Target, a HAD hydrolase-like protein from an unclassified Butyrivibrio: MMHCQLTLSTHHSSDKKRLIEIAIEKYGLDKSECVMIGDTAYDIKGAVGAGVDSIAVTYGYGNPIEMMRSGADFMVDLAKEIGNILKI

Starting design, a 64-residue minibinder: PKVLDMMLAVRPGGRVYLVLQLEGEDEPKMYTIEEAKRFVEENRENTTPMNVLLRELVEVLENQ

In silico complex, binder last:
Amino acid sequence: MMHCQLTLSTHHSSDKKRLIEIAIEKYGLDKSECVMIGDTAYDIKGAVGAGVDSIAVTYGYGNPIEMMRSGADFMVDLAKEIGNILKI
Amino acid sequence: PKVLDMMLAVRPGGRVYLVLQLEGEDEPKMYTIEEAKRFVEENRENTTPMNVLLRELVEVLENQ
């Protein structure tokens, strides 16, 4: 038996899902009014797992193709494009 | 601190909040655009991609 008692805490995409779910519950948010903004496939997969829309930014660490394949709802090259998506 | 995660929340009436998970904090917190702007100003030396994104995004949202 491992010394750490089977702690599997290195779940990158599940960590992102958990954080999204905590925030929604803590602040009483509506999932349909939330959007995850990420630059890695982990961010996008976390949003998918939580049932939240996602915007992938192409100028960060992650591969844009991987983020699209993970289910990103929007892809943006510039922060101003996010403002356009939100209709504000 | 580094911004580790970012989510936008739009409330009825179109008001936008930023939910941020910061390095060194146990849970994500919800910030108004004004609060996020102050964070960016106090941490402008941090050039990680998510901090840069937050800086640019608050400028976009502030000008709405």

The binder's first strand pairs with target E33, V35 and I37, beside the target helix spanning K16 to Y27. Its second helix covers target V57, Y59, A79 and I82.

All structures and binding effects here are predictions, not measurements. Each round is compared with the best design so far, and its replacements carry forward only if it outperforms that design.

## Round 1

Binder M7 touches target C34 and M36, and binder M30 meets target Y27. What do M7N and M30I do?

Result: The pair greatly underperforms in silico. Binder I30 keeps its contacts, but N7 loses target C34, suggesting that a polar amide suits this greasy patch poorly.

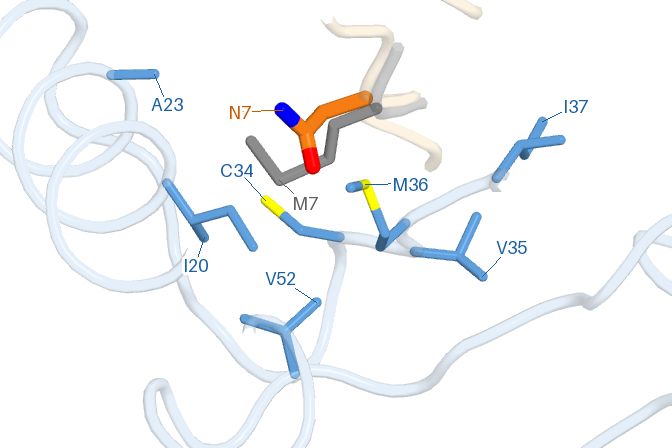
M7N near target C34 and M36, with the old side chain gray, the new orange and target residues blue. Each close-up shows one of several predicted models, with close polar atoms joined by dashes; the text counts only contacts that most of the models share.

## Round 2

Binder M7 lies against target C34 and M36, and binder V60 against target A79 and K80. How do M7F and V60A fare?

Result: They underperform badly in silico. The ring adds target I20, A23 and L29, but alanine barely reaches target K80, possibly loosening the binder helix.

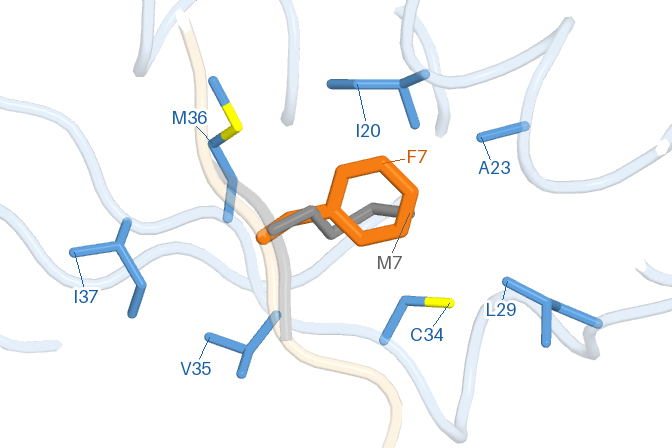
M7F among target I20, A23, L29 and M36.

## Round 3

Binder V10 pairs with target E33's backbone, while binder K29 grazes target Y27. What follows V10N and K29E?

Result: Performance in silico is about level. Binder N10 adds a hydrogen bond to target E33, perhaps merely replacing one with water.

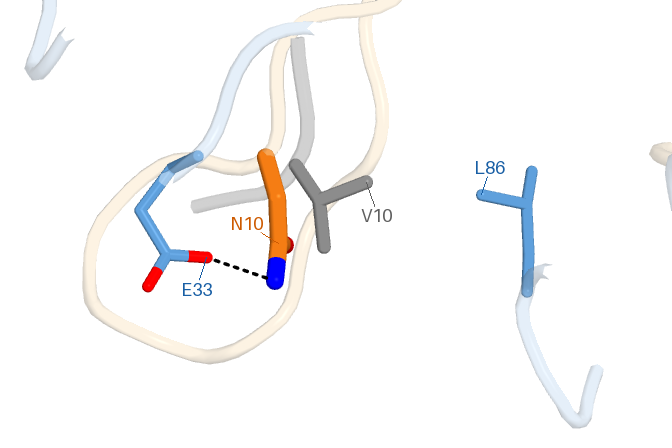
V10N with target E33 and L86.

## Round 4

Binder L8 contacts target V35, I37 and L86; binder L61 skims target L86 and I88. What about L8E with L61K?

Result: This design underperforms in silico. Binder K61 reaches target I88, but E8 loses packing against target V35 and I37, where charge is probably unwelcome.

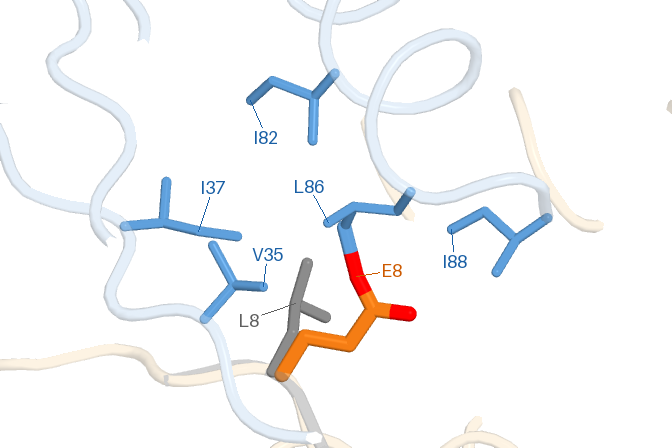
L8E near target V35, I37 and L86.

## Round 5

Binder M6 rests on target I37, and binder E27 forms a salt bridge with target K26. Do M6A and E27D help?

Result: In silico, they underperform. The shorter side chains lose both that packing and the salt bridge, and either loss could matter.

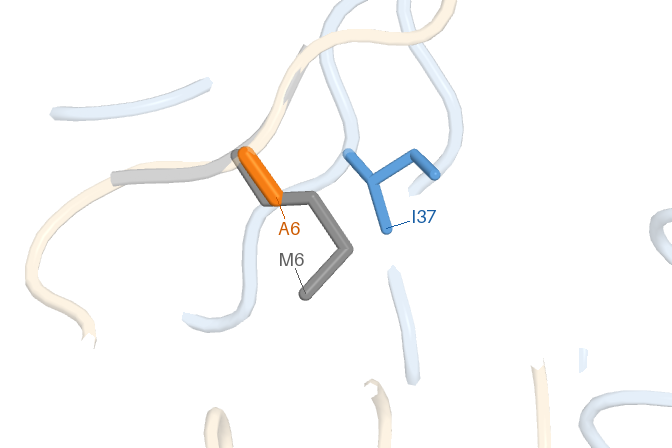
M6A beside target I37.

## Round 6

Binder D5 forms a salt bridge with target K16 but sits near the like-charged target D43. What if D5A accompanies M7F, beside target C34 and M36?

Result: The designs roughly tie in silico. The bridge disappears and the ring again packs widely. Either V60A drove round 2's loss, or D5A offsets a cost of phenylalanine.

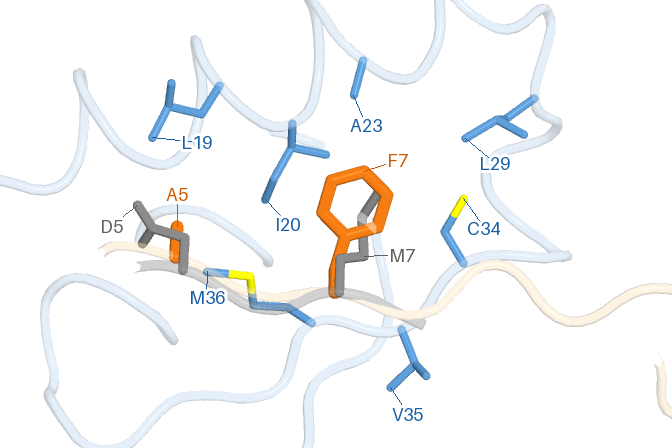
M7F and D5A near target L19, I20 and M36.

## Round 7

Binder P12 has no lasting contact, and V19 only brushes target A23 and L29. What comes of P12S and V19I?

Result: The pair outperforms in silico and is kept. Binder I19 settles against target A23, and binder M6 turns toward target L19 and I20. The first strand appears to slide by one residue into a new pairing register, which may explain the gain; neither replacement is tested alone.

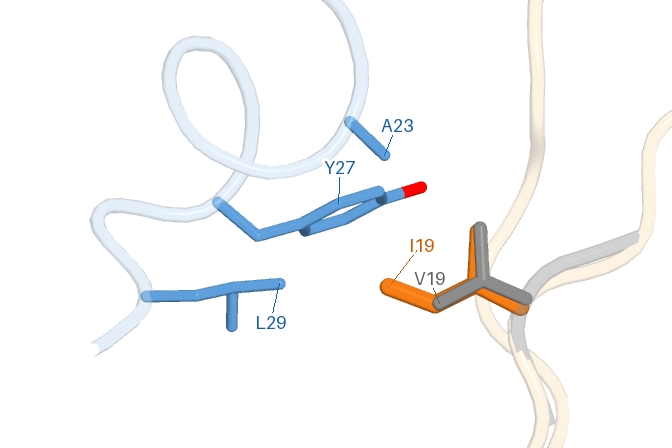
V19I near target A23, Y27 and L29.

## Round 8

Binder L8 now touches target C34, V35 and M36, while binder T48 grazes target Y61. How do L8A and T48Q compare?

Result: They underperform in silico. Binder Q48 stays peripheral and A8 retains only target M36, so lost hydrophobic packing is the likely cost.

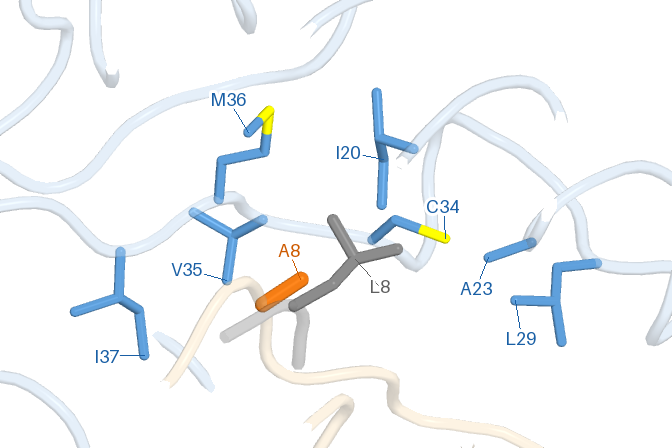
L8A beside target C34, V35 and M36.

## Round 9

Binder I19 meets target A23, and binder L57 meets target I82. What happens with I19F and L57Q?

Result: The design falls far behind in silico. Binder F19 adds target Y27, and binder Q57 hydrogen-bonds to target A79's backbone. Burying an amide or fitting a ring may outweigh those additions.

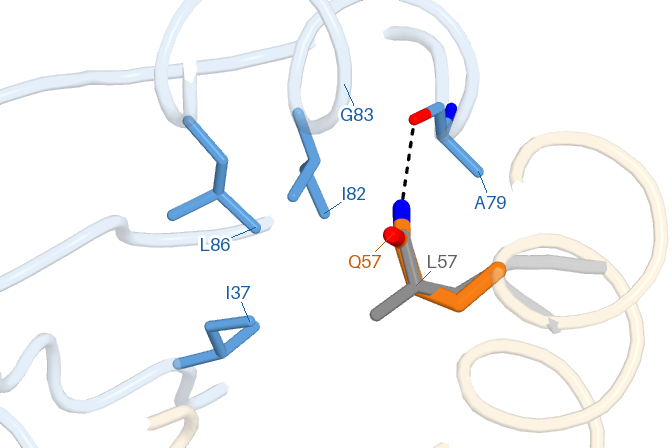
L57Q near target A79 and I82.

## Round 10

Binder V10 contacts target L29 and C34; binder V16 contacts target L86 and I88. What do V10Y and V16L change?

Result: Together they underperform in silico. Both positions largely lose that packing, and binder Y10 pairs with target E33, suggesting a return to the starting register.

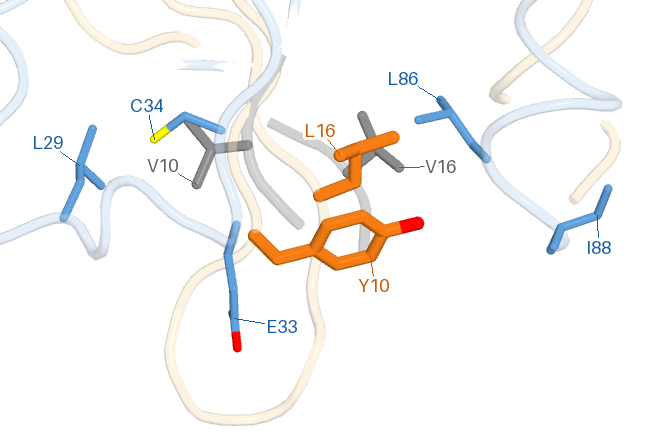
V10Y and V16L with target L29, E33 and L86.

## Round 11

Binder L8 covers target C34 to M36, and binder L53 touches target V57, Y59, A79 and I82. How do L8Y and L53F fare?

Result: They underperform by a wide margin in silico. Binder F53 adds target I37 and V76, but binder Y8 moves to target L86 and I88. The strand apparently slips back, perhaps because tyrosine is too bulky.

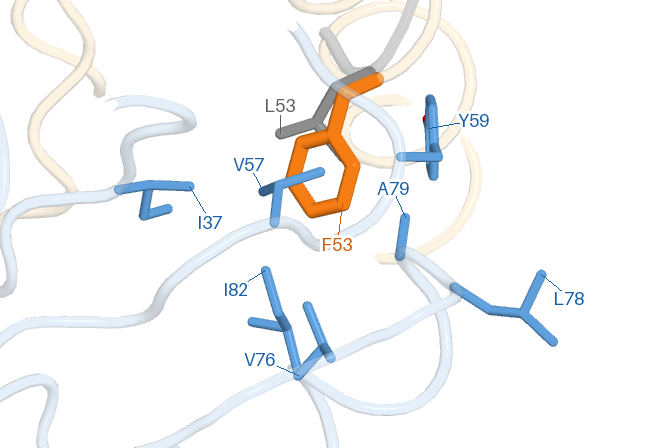
L53F among target I37, V57, Y59 and V76.

## Round 12

Binder N51 lacks a stable contact, while L53 lies against target V57, Y59, A79 and I82. What about N51M and L53V?

Result: This design outperforms in silico, and both replacements carry forward. Binder V53 keeps only target V57 and Y59, binder M51 makes no lasting contact, and binder I19 gains target Y27. These contacts do not clearly explain the gain.

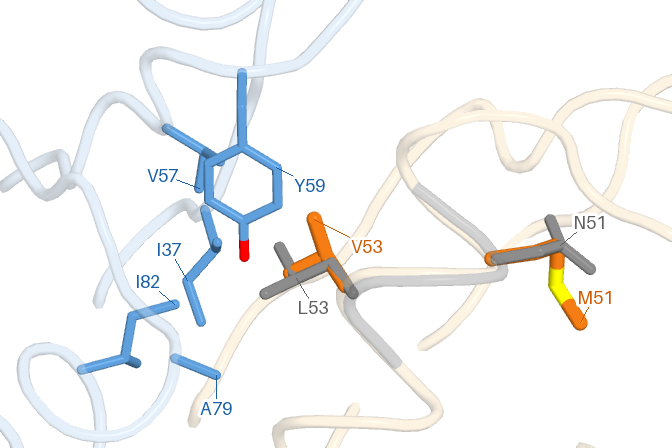
L53V and N51M with target V57 and Y59.

## Round 13

Binder R11 hydrogen-bonds to the backbone of target E33 and I88; binder P28 meets target I22, A23 and K26. Do R11E and P28D help?

Result: In silico, they underperform severely. The binder shifts, and its E11 loses steady contact. Binder D28 gains a salt bridge to target K26, probably too little to repay the lost proline packing and arginine bonds.

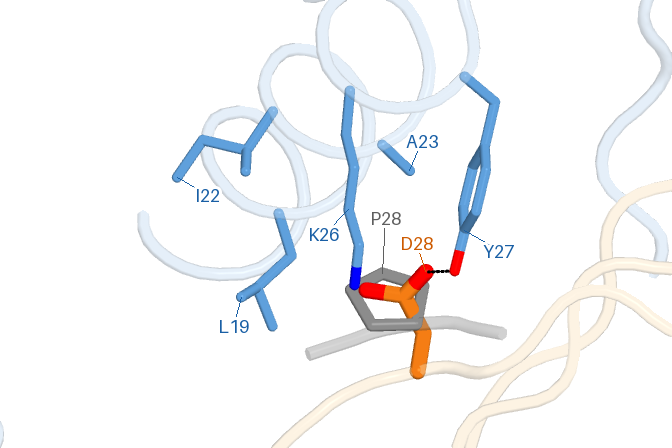
P28D near target I22, K26 and Y27.

## Round 14

Binder R11 holds target E33 and I88, and binder Q21 touches target L19. What follows R11K and Q21Y?

Result: The pair heavily underperforms in silico. The binder moves, its K11 turning to target Y27 and L29 and its Y21 adding target M36. Positive charge alone may not replace arginine, though tyrosine could also be responsible.

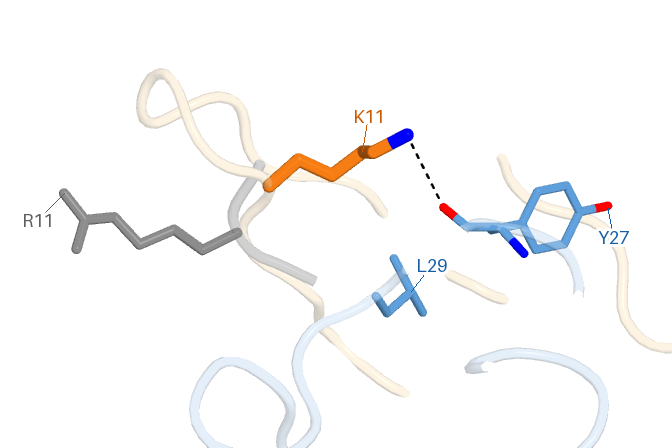
R11K near target Y27 and L29, with the old binder laid onto the new pose.

## Round 15

Binder V10 rests on target L29, and binder V53 on target V57 and Y59. How do V10M and V53L compare?

Result: They underperform sharply in silico. Binder L53 regains target A79, but the pose changes and binder M10 pairs with target E33, again hinting at the starting register.

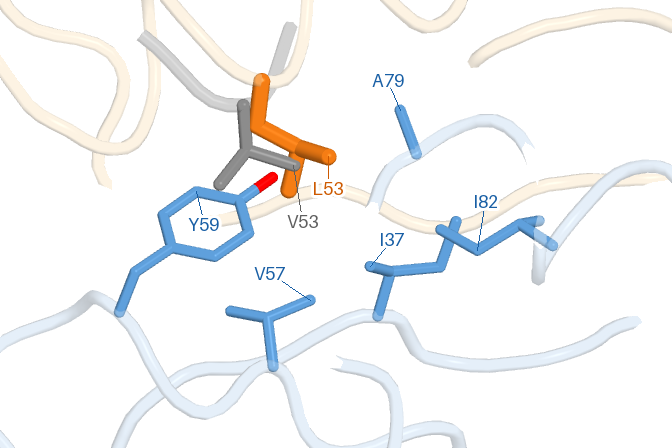
V53L near target V57, Y59 and A79.

## Round 16

Binder M7 pairs with and lies against target I37; binder A9 pairs with target V35 and touches target L86. What do M7K and A9R do?

Result: The design greatly underperforms in silico. The binder repositions and both backbone pairings vanish, leaving lysine on target I20 and arginine on target L29. Long, charged side chains probably fit this nonpolar surface poorly.

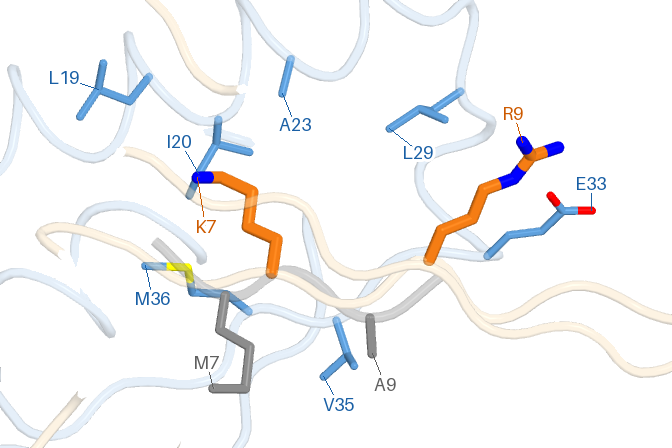
A9R and M7K near target I20, L29 and V35.

## What the predictions favor

The best design carries P12S, V19I, N51M and L53V and far outperforms the start in silico, with a confidently predicted interface: PKVLDMMLAVRSGGRVYLILQLEGEDEPKMYTIEEAKRFVEENRENTTPMMVVLRELVEVLENQ

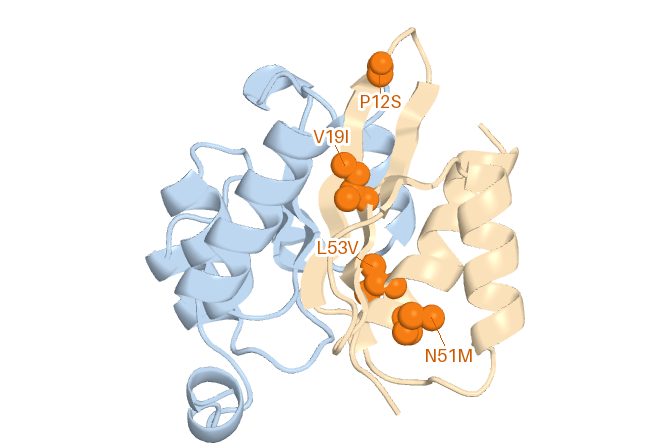
The final complex, with the target pale blue, the binder pale orange and changed side chains as orange spheres.

The predictions favor a binder strand whose M7, A9 and R11 pair with the backbone of target I37, V35 and E33. The alternating nonpolar binder residues M6, L8 and V10 cover target L19, I20, L29, C34 and M36. Against the target helix, they favor binder I19 and P28 for packing, with glutamate at binder position 27 reaching target K26. On the binder helix, aliphatic V53, L57 and V60 meet target V57, Y59, I82 and K80.

Because replacements come in pairs, single-position lessons remain inferences. The predictions argue against charges at binder positions 7 to 9, bulkier residues at 8 and 10, trimming L8 or V60, making 57 polar, and replacing R11. Extra contacts seem to matter less than preserving the strand's register.